Designing a nanobody against a pufferfish pyrin domain protein

The target is a pyrin domain-containing protein from Takifugu rubripes. Its site combines a helical face, with hydrophobic I8, V12 and V67 beside polar D7, N11 and Q71, and loops near both ends of the chain.

Target sequence: ASPTPPDILLNVLEHLTEDEFDKFKFYLKDPAGMGGFNPINEGQIDKKKRTVIVDLMVKAYKDQGAVEVTQKILEKIPRNDILQNLSAVSSDPEGQFLF

Starting nanobody: QVQLVESGGGLVQPGGSLRLSCAASGFTSGIYVMSWVRQAPGEGFEWVSSIFLGGTTRDGDSAKGRFTTSRDDAKNTLYLQMSNLQPEDTGVYYCATVEFLRGGGLRESWGQGTQVTVSS

Folding the sequences together gives this model.
Amino acid sequence: ASPTPPDILLNVLEHLTEDEFDKFKFYLKDPAGMGGFNPINEGQIDKKKRTVIVDLMVKAYKDQGAVEVTQKILEKIPRNDILQNLSAVSSDPEGQFLF
Amino acid sequence: QVQLVESGGGLVQPGGSLRLSCAASGFTSGIYVMSWVRQAPGEGFEWVSSIFLGGTTRDGDSAKGRFTTSRDDAKNTLYLQMSNLQPEDTGVYYCATVEFLRGGGLRESWGQGTQVTVSS
């Protein structure tokens, strides 16, 4: 099947080293800097693999929220290079994705 | 917004090969996924393959073993090398992209397509 937003997020997290992924999980549970998103509970995050973290984010924030949270956290690690220069701010909350 | 132009289609005999190109222009920063999608006459769209930024590929059933997808990030150009083409591969081949947007959005863009015809 064509890539979905969760597939894209998993690919993004797979670019992180283990130390960077530990930082990603740290920021995901940190209420400061989540920009209004509720942090995911530490018990759900600790020692979880990248696939589980993607699933948790999508369940908690939906596709668009999970993408936004991921962008915010990549800025803090930092690893902005993974997403490179971003285009315009989205005005369409869901957009269309590949089939 | 990204503009996509496919090229390289044409008429080819069964068993033949073609190389399709898709040139992305305009504002091309943030293109994370580039994909090939095709539409046979009278049919719906079929996903052929995708390539992520960094080079990881994912192939649909029609592409496995016969088609190779690559991208040249310096040129923002997507390629599809097709081999052992058969009449059922006939159709319009589209390039599609997914961009990450500030604020958490994803945006999908499509090219105009290039015709591939496999016929004796």

Residues are numbered sequentially along each chain, without an antibody numbering scheme. All structures and outcomes come from a model's predicted interfaces and their scores, and none is confirmed by experiment. Each step makes replacements in the binder and is compared with the working design, the best so far.

What does S29T+S50A do to the starting nanobody? It ranks lower. Binder S29 in CDR1 rests against target N85, and S50 in CDR2 against target P3. The variant has no reliable placement, so the cost cannot be assigned to the added methyl or the lost hydroxyl.

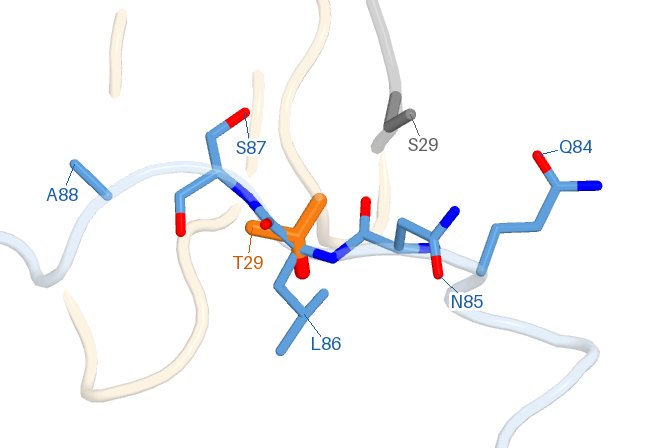
S29T near target Q84, N85 and L86, with the old side chain gray, the new one orange and target residues blue. Here and below, any dashes link polar atoms that lie close in one sampled model; the discussion ignores those that don't recur across predictions.

How does L106I, in CDR3, compare? It is far superior by the score and becomes the working design. Both side chains lie against target P5 and V67, but the binder shifts, and its S29 and Y32 gain hydrogen bonds to the target backbone. Isoleucine branches closer to the main chain, which may seat the loop better while keeping a hydrophobic contact.

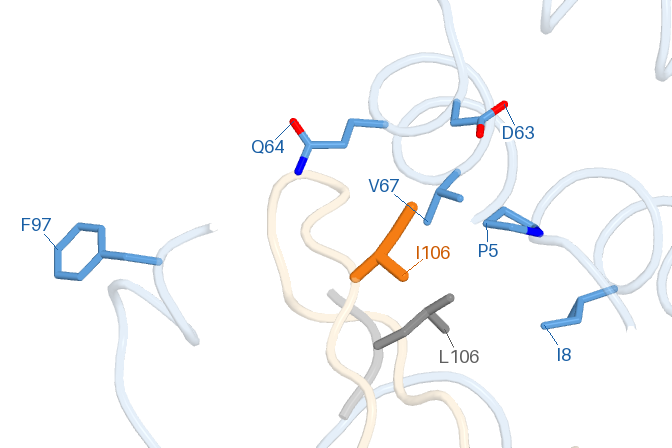
L106I with target P5, D63 and V67.

What happens with V33I+R107E? The pair ranks far lower. Binder V33 in CDR1 packs against target I8, while R107 in CDR3 only grazes target A88 and Q96. Crowding at I8 or the charge reversal could be responsible, but no dependable pose emerges to decide.

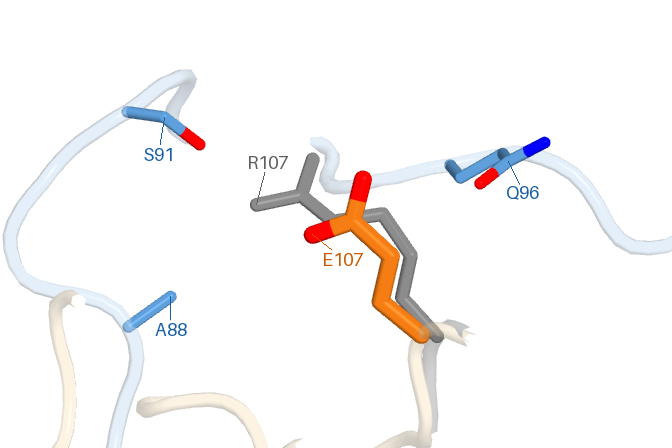
R107E near target A88, S91 and Q96.

Where does S29A+L53D+I106L land? It is far inferior by the score, with an uncertain pose. Alanine removes the hydroxyl that can bond to target Q84's backbone, and aspartate puts a charge where CDR2 meets target N85. Leucine 106 undoes the earlier gain, which might alone account for the drop.

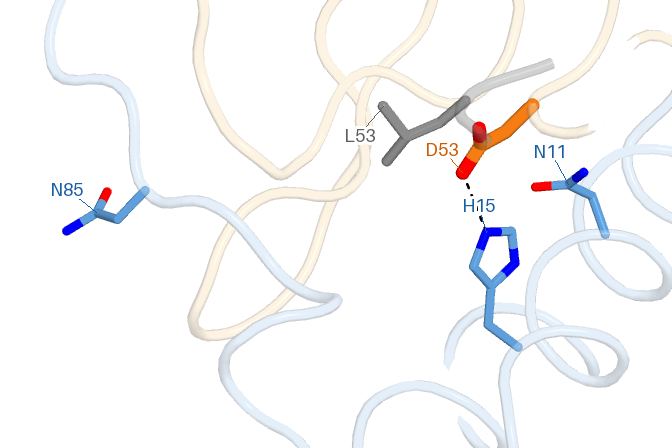
L53D with target N11, H15 and N85.

How does T28L+G104L fare? It ranks much lower. Binder T28 touches target V89, and G104 skims the helix bearing target Q71. Neither leucine finds a lasting contact, and the shifted binder loses hydrogen bonds from Y32 and F100, despite a new salt bridge from R102 to target E75. Added hydrophobic bulk seems of little use without a surface to cover.

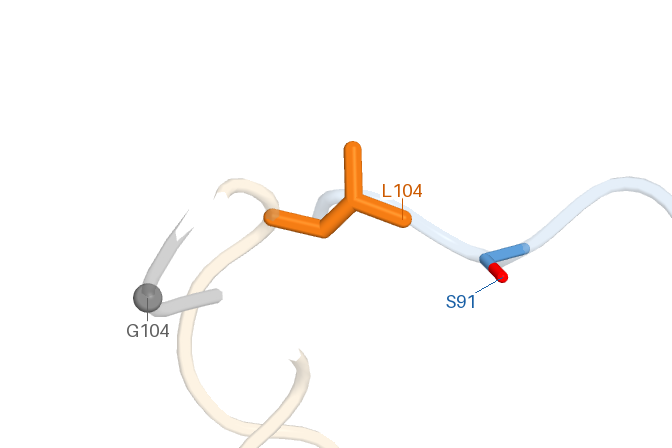
G104L with target S91.

What is the effect of I106R? The score places it far below the working design. Isoleucine covers target P5 and V67, whereas the arginine variant cannot be placed with confidence. A long, charged side chain probably suits this nonpolar patch poorly.

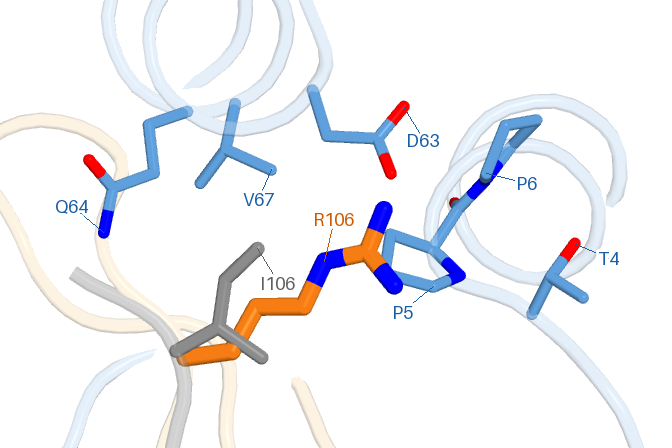
I106R near target P5, D63 and V67.

And R58K+I106T? This variant is also far inferior. In CDR2, lysine keeps arginine's salt bridge with target D7 and hydrogen bond to the A1 backbone. Threonine, however, gives up target P5 and V67 and only brushes Q64. That makes it the likelier cause, and suggests that branching without enough hydrophobic bulk is insufficient.

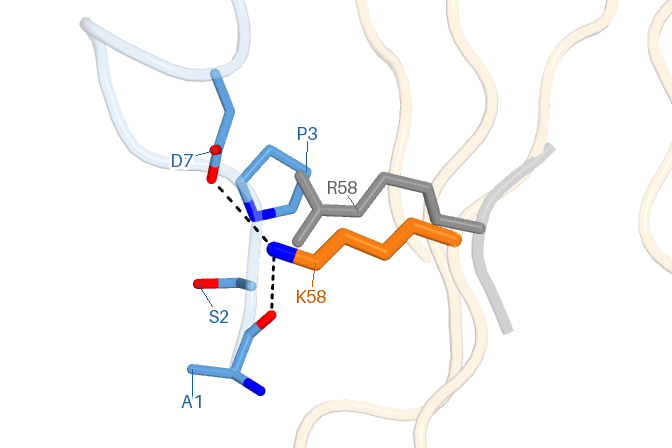
R58K with target A1, P3 and D7.

What comes of G30N+G103Q+G105L? It ranks higher, and all three replacements enter the working design. In CDR3, Q103 forms a backbone hydrogen bond to target Q64, L105 remains marginal, and F100 gains contact with target P5. In CDR1, N30 loses glycine's backbone bond to target N85. Fewer glycines may steady the loops, though no single replacement can be credited.

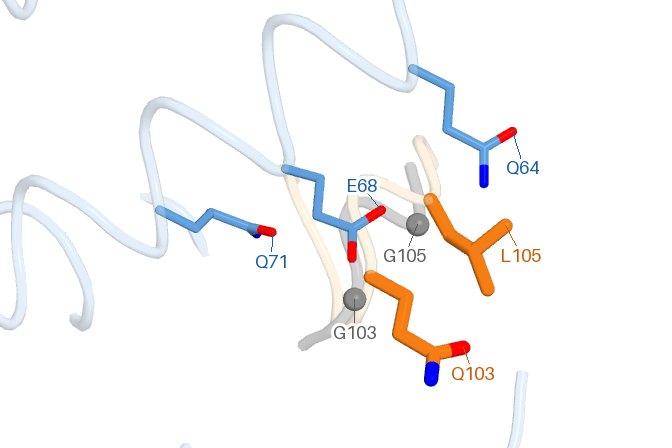
G103Q+G105L with target Q64, E68 and Q71.

How does the score treat R102Y+G104N? The pair falls far lower, and its pose is unresolved. Before the change, binder R102 hydrogen bonds to target Q96, and the G104 backbone to target Q71. Tyrosine may not reproduce arginine's bond, or the loop may need glycine's flexibility.

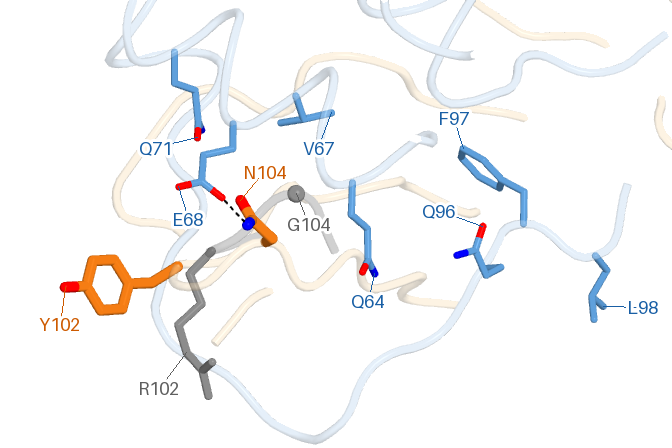
R102Y+G104N with target Q64, Q71 and Q96.

What does S50R do by itself? It is far inferior by the score. The small binder serine sits against target P3, and with arginine no credible pose is found. There is probably too little room beside the target's N-terminal segment.

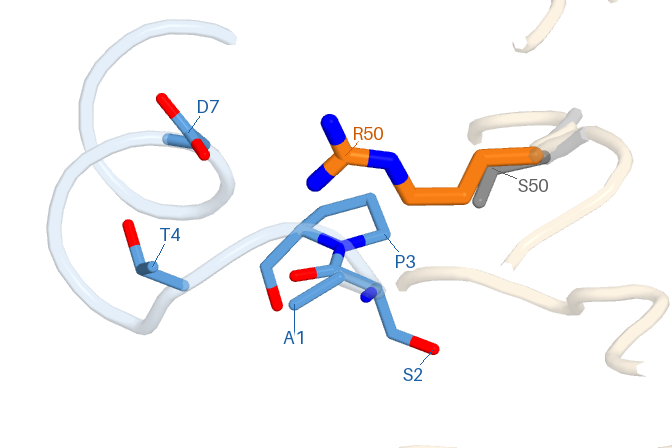
S50R near target A1, P3 and D7.

Where does V33I+L101W rank? It ranks lower. Binder I33 reaches target P3 as well as I8, and W101 keeps the backbone bond to target Q71 while spreading over A88, S90, P93 and F97. But the binder moves, and its Y32 loses hydrogen bonds to target H15 and N85. The new packing apparently fails to repay that loss.

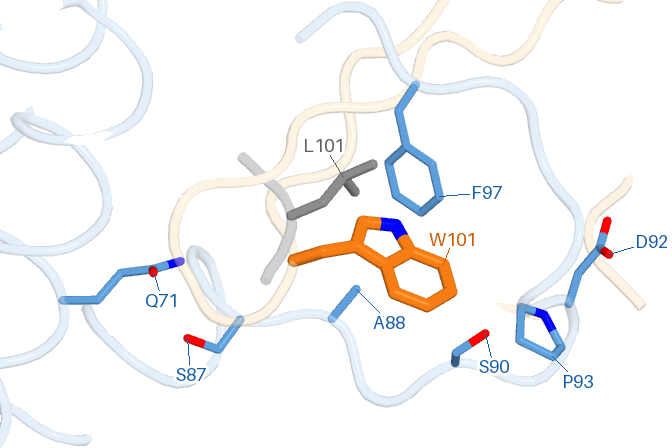
L101W with target Q71, A88, P93 and F97.

What follows from Q103G+R107E? The two designs rank about level, and the working design stays. Glycine retains the backbone bond to target Q64, so that bond needs no glutamine side chain. Binder E107 loses arginine's contact with target F99 at little apparent cost, which casts some suspicion on V33I in the earlier V33I+R107E pair.

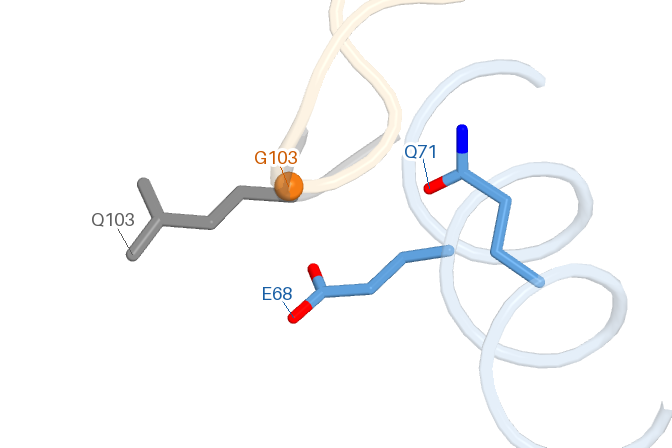
Q103G with target E68 and Q71.

How does L53N+R107L compare? It ranks far lower, without a trustworthy pose. Binder L53 had packed against target N85, and R107 against target F99. Since position 107 has just tolerated glutamate, the polar replacement of L53 is the stronger suspect, though it is not tested alone.

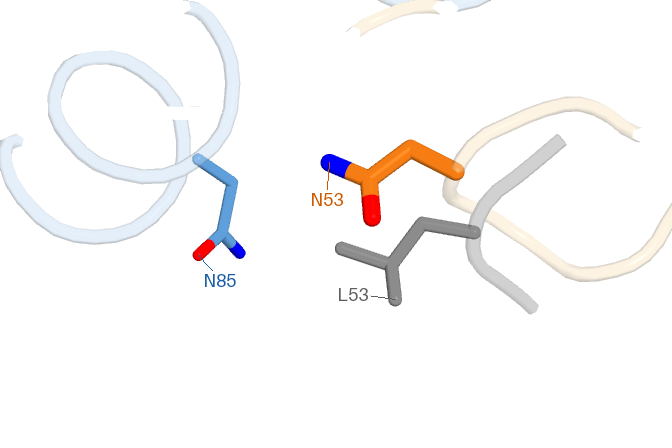
L53N near target N85.

What about Y32S+G104T? The result is far inferior, and the model cannot settle on a placement. Binder Y32 in CDR1 lies across target I8, V12 and L86 and hydrogen bonds to N11 and H15, a span serine cannot cover. Threonine may also disturb the backbone bond from position 104 to target Q71.

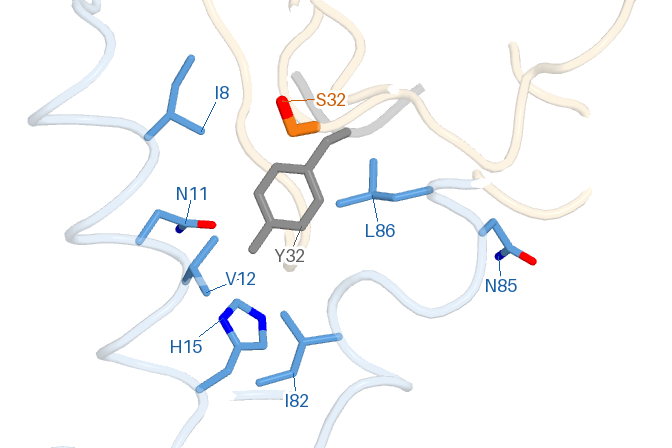
Y32S with target I8, N11, V12 and H15.

How does E99W+R107Y turn out? It sits far lower in the ranking. Binder E99 hydrogen bonds to the backbone of target A88, and R107 touches target F99. Two aromatic rings may overcrowd the ends of CDR3, but the pose is too uncertain to show it.

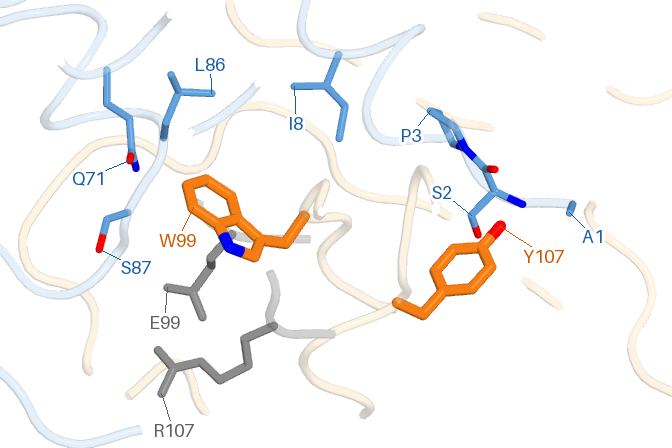
E99W+R107Y near target I8, Q71, L86 and S87.

What does G55N+V98T bring? It is superior by the score and becomes the working design. Binder N55 in CDR2, like the glycine before it, makes no stable contact, and T98 in CDR3 packs on target I8 as the similarly shaped valine did. The binder shifts, so that Y32 bonds to target I82's backbone instead of N11, F52 meets target D7, and the L53 backbone bonds to N11. The benefit looks indirect and cannot be divided between the replacements.

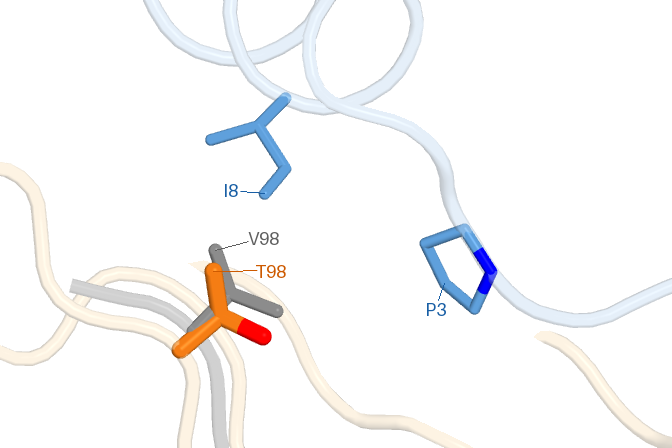
V98T with target P3 and I8.

What is the outcome of F52Y+Q103G? It ranks far lower. Binder F52 in CDR2 covers target P3, D7, I8 and N11. Tyrosine hydrogen bonds to D7 but leaves P3 and I8, while G103 trades its bond with target Q64 for one with A88. Because Q103G was tolerated earlier in another pairing, the new hydroxyl plausibly draws the ring off its hydrophobic seat.

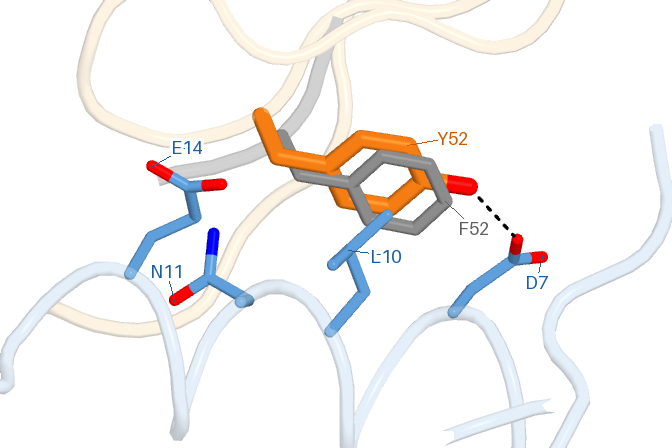
F52Y with target D7, L10 and N11.

The best design overall carries G30N+G55N+V98T+G103Q+G105L+L106I. It ranks far higher than the start, and its interface is predicted with confidence.

Final sequence: QVQLVESGGGLVQPGGSLRLSCAASGFTSNIYVMSWVRQAPGEGFEWVSSIFLGNTTRDGDSAKGRFTTSRDDAKNTLYLQMSNLQPEDTGVYYCATTEFLRQGLIRESWGQGTQVTVSS

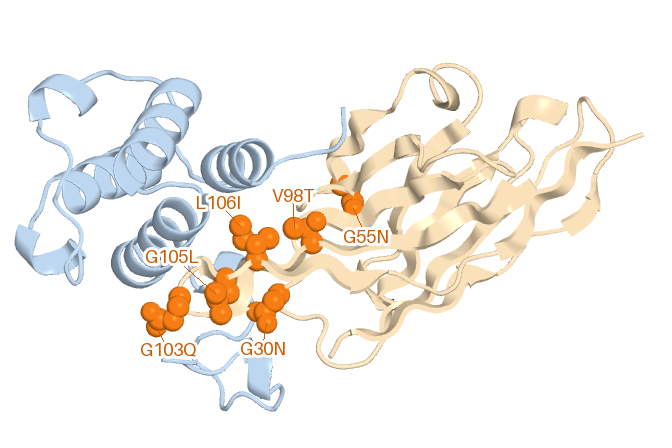
The final complex, with the target pale blue, the binder pale orange and side chains that differ from the start as orange spheres.

The predictions favor a binder that covers the target's hydrophobic patch with closely fitting side chains. Isoleucine at binder position 106, against target P5 and V67, has the clearest support, ahead of leucine, arginine and probably threonine. Target I8 is enclosed by binder Y32, V33, F52, T98 and F100, which points to aromatic rings at 32, 52 and 100 and compact side chains at 33 and 98. Binder W47 and a small S50 accommodate the target's N-terminus.

Around this core, the modelled interface pairs a positive residue at binder 58 with target D7. It also uses backbone hydrogen bonds from binder L53 to target N11 and H15, and from L101, Q103 and G104 to target Q64 and Q71. The predictions argue against arginine at 50 or 106. Less firmly, because these replacements come in combinations, they discourage shrinking Y32, adding a hydroxyl to F52, making L53 polar or replacing G104.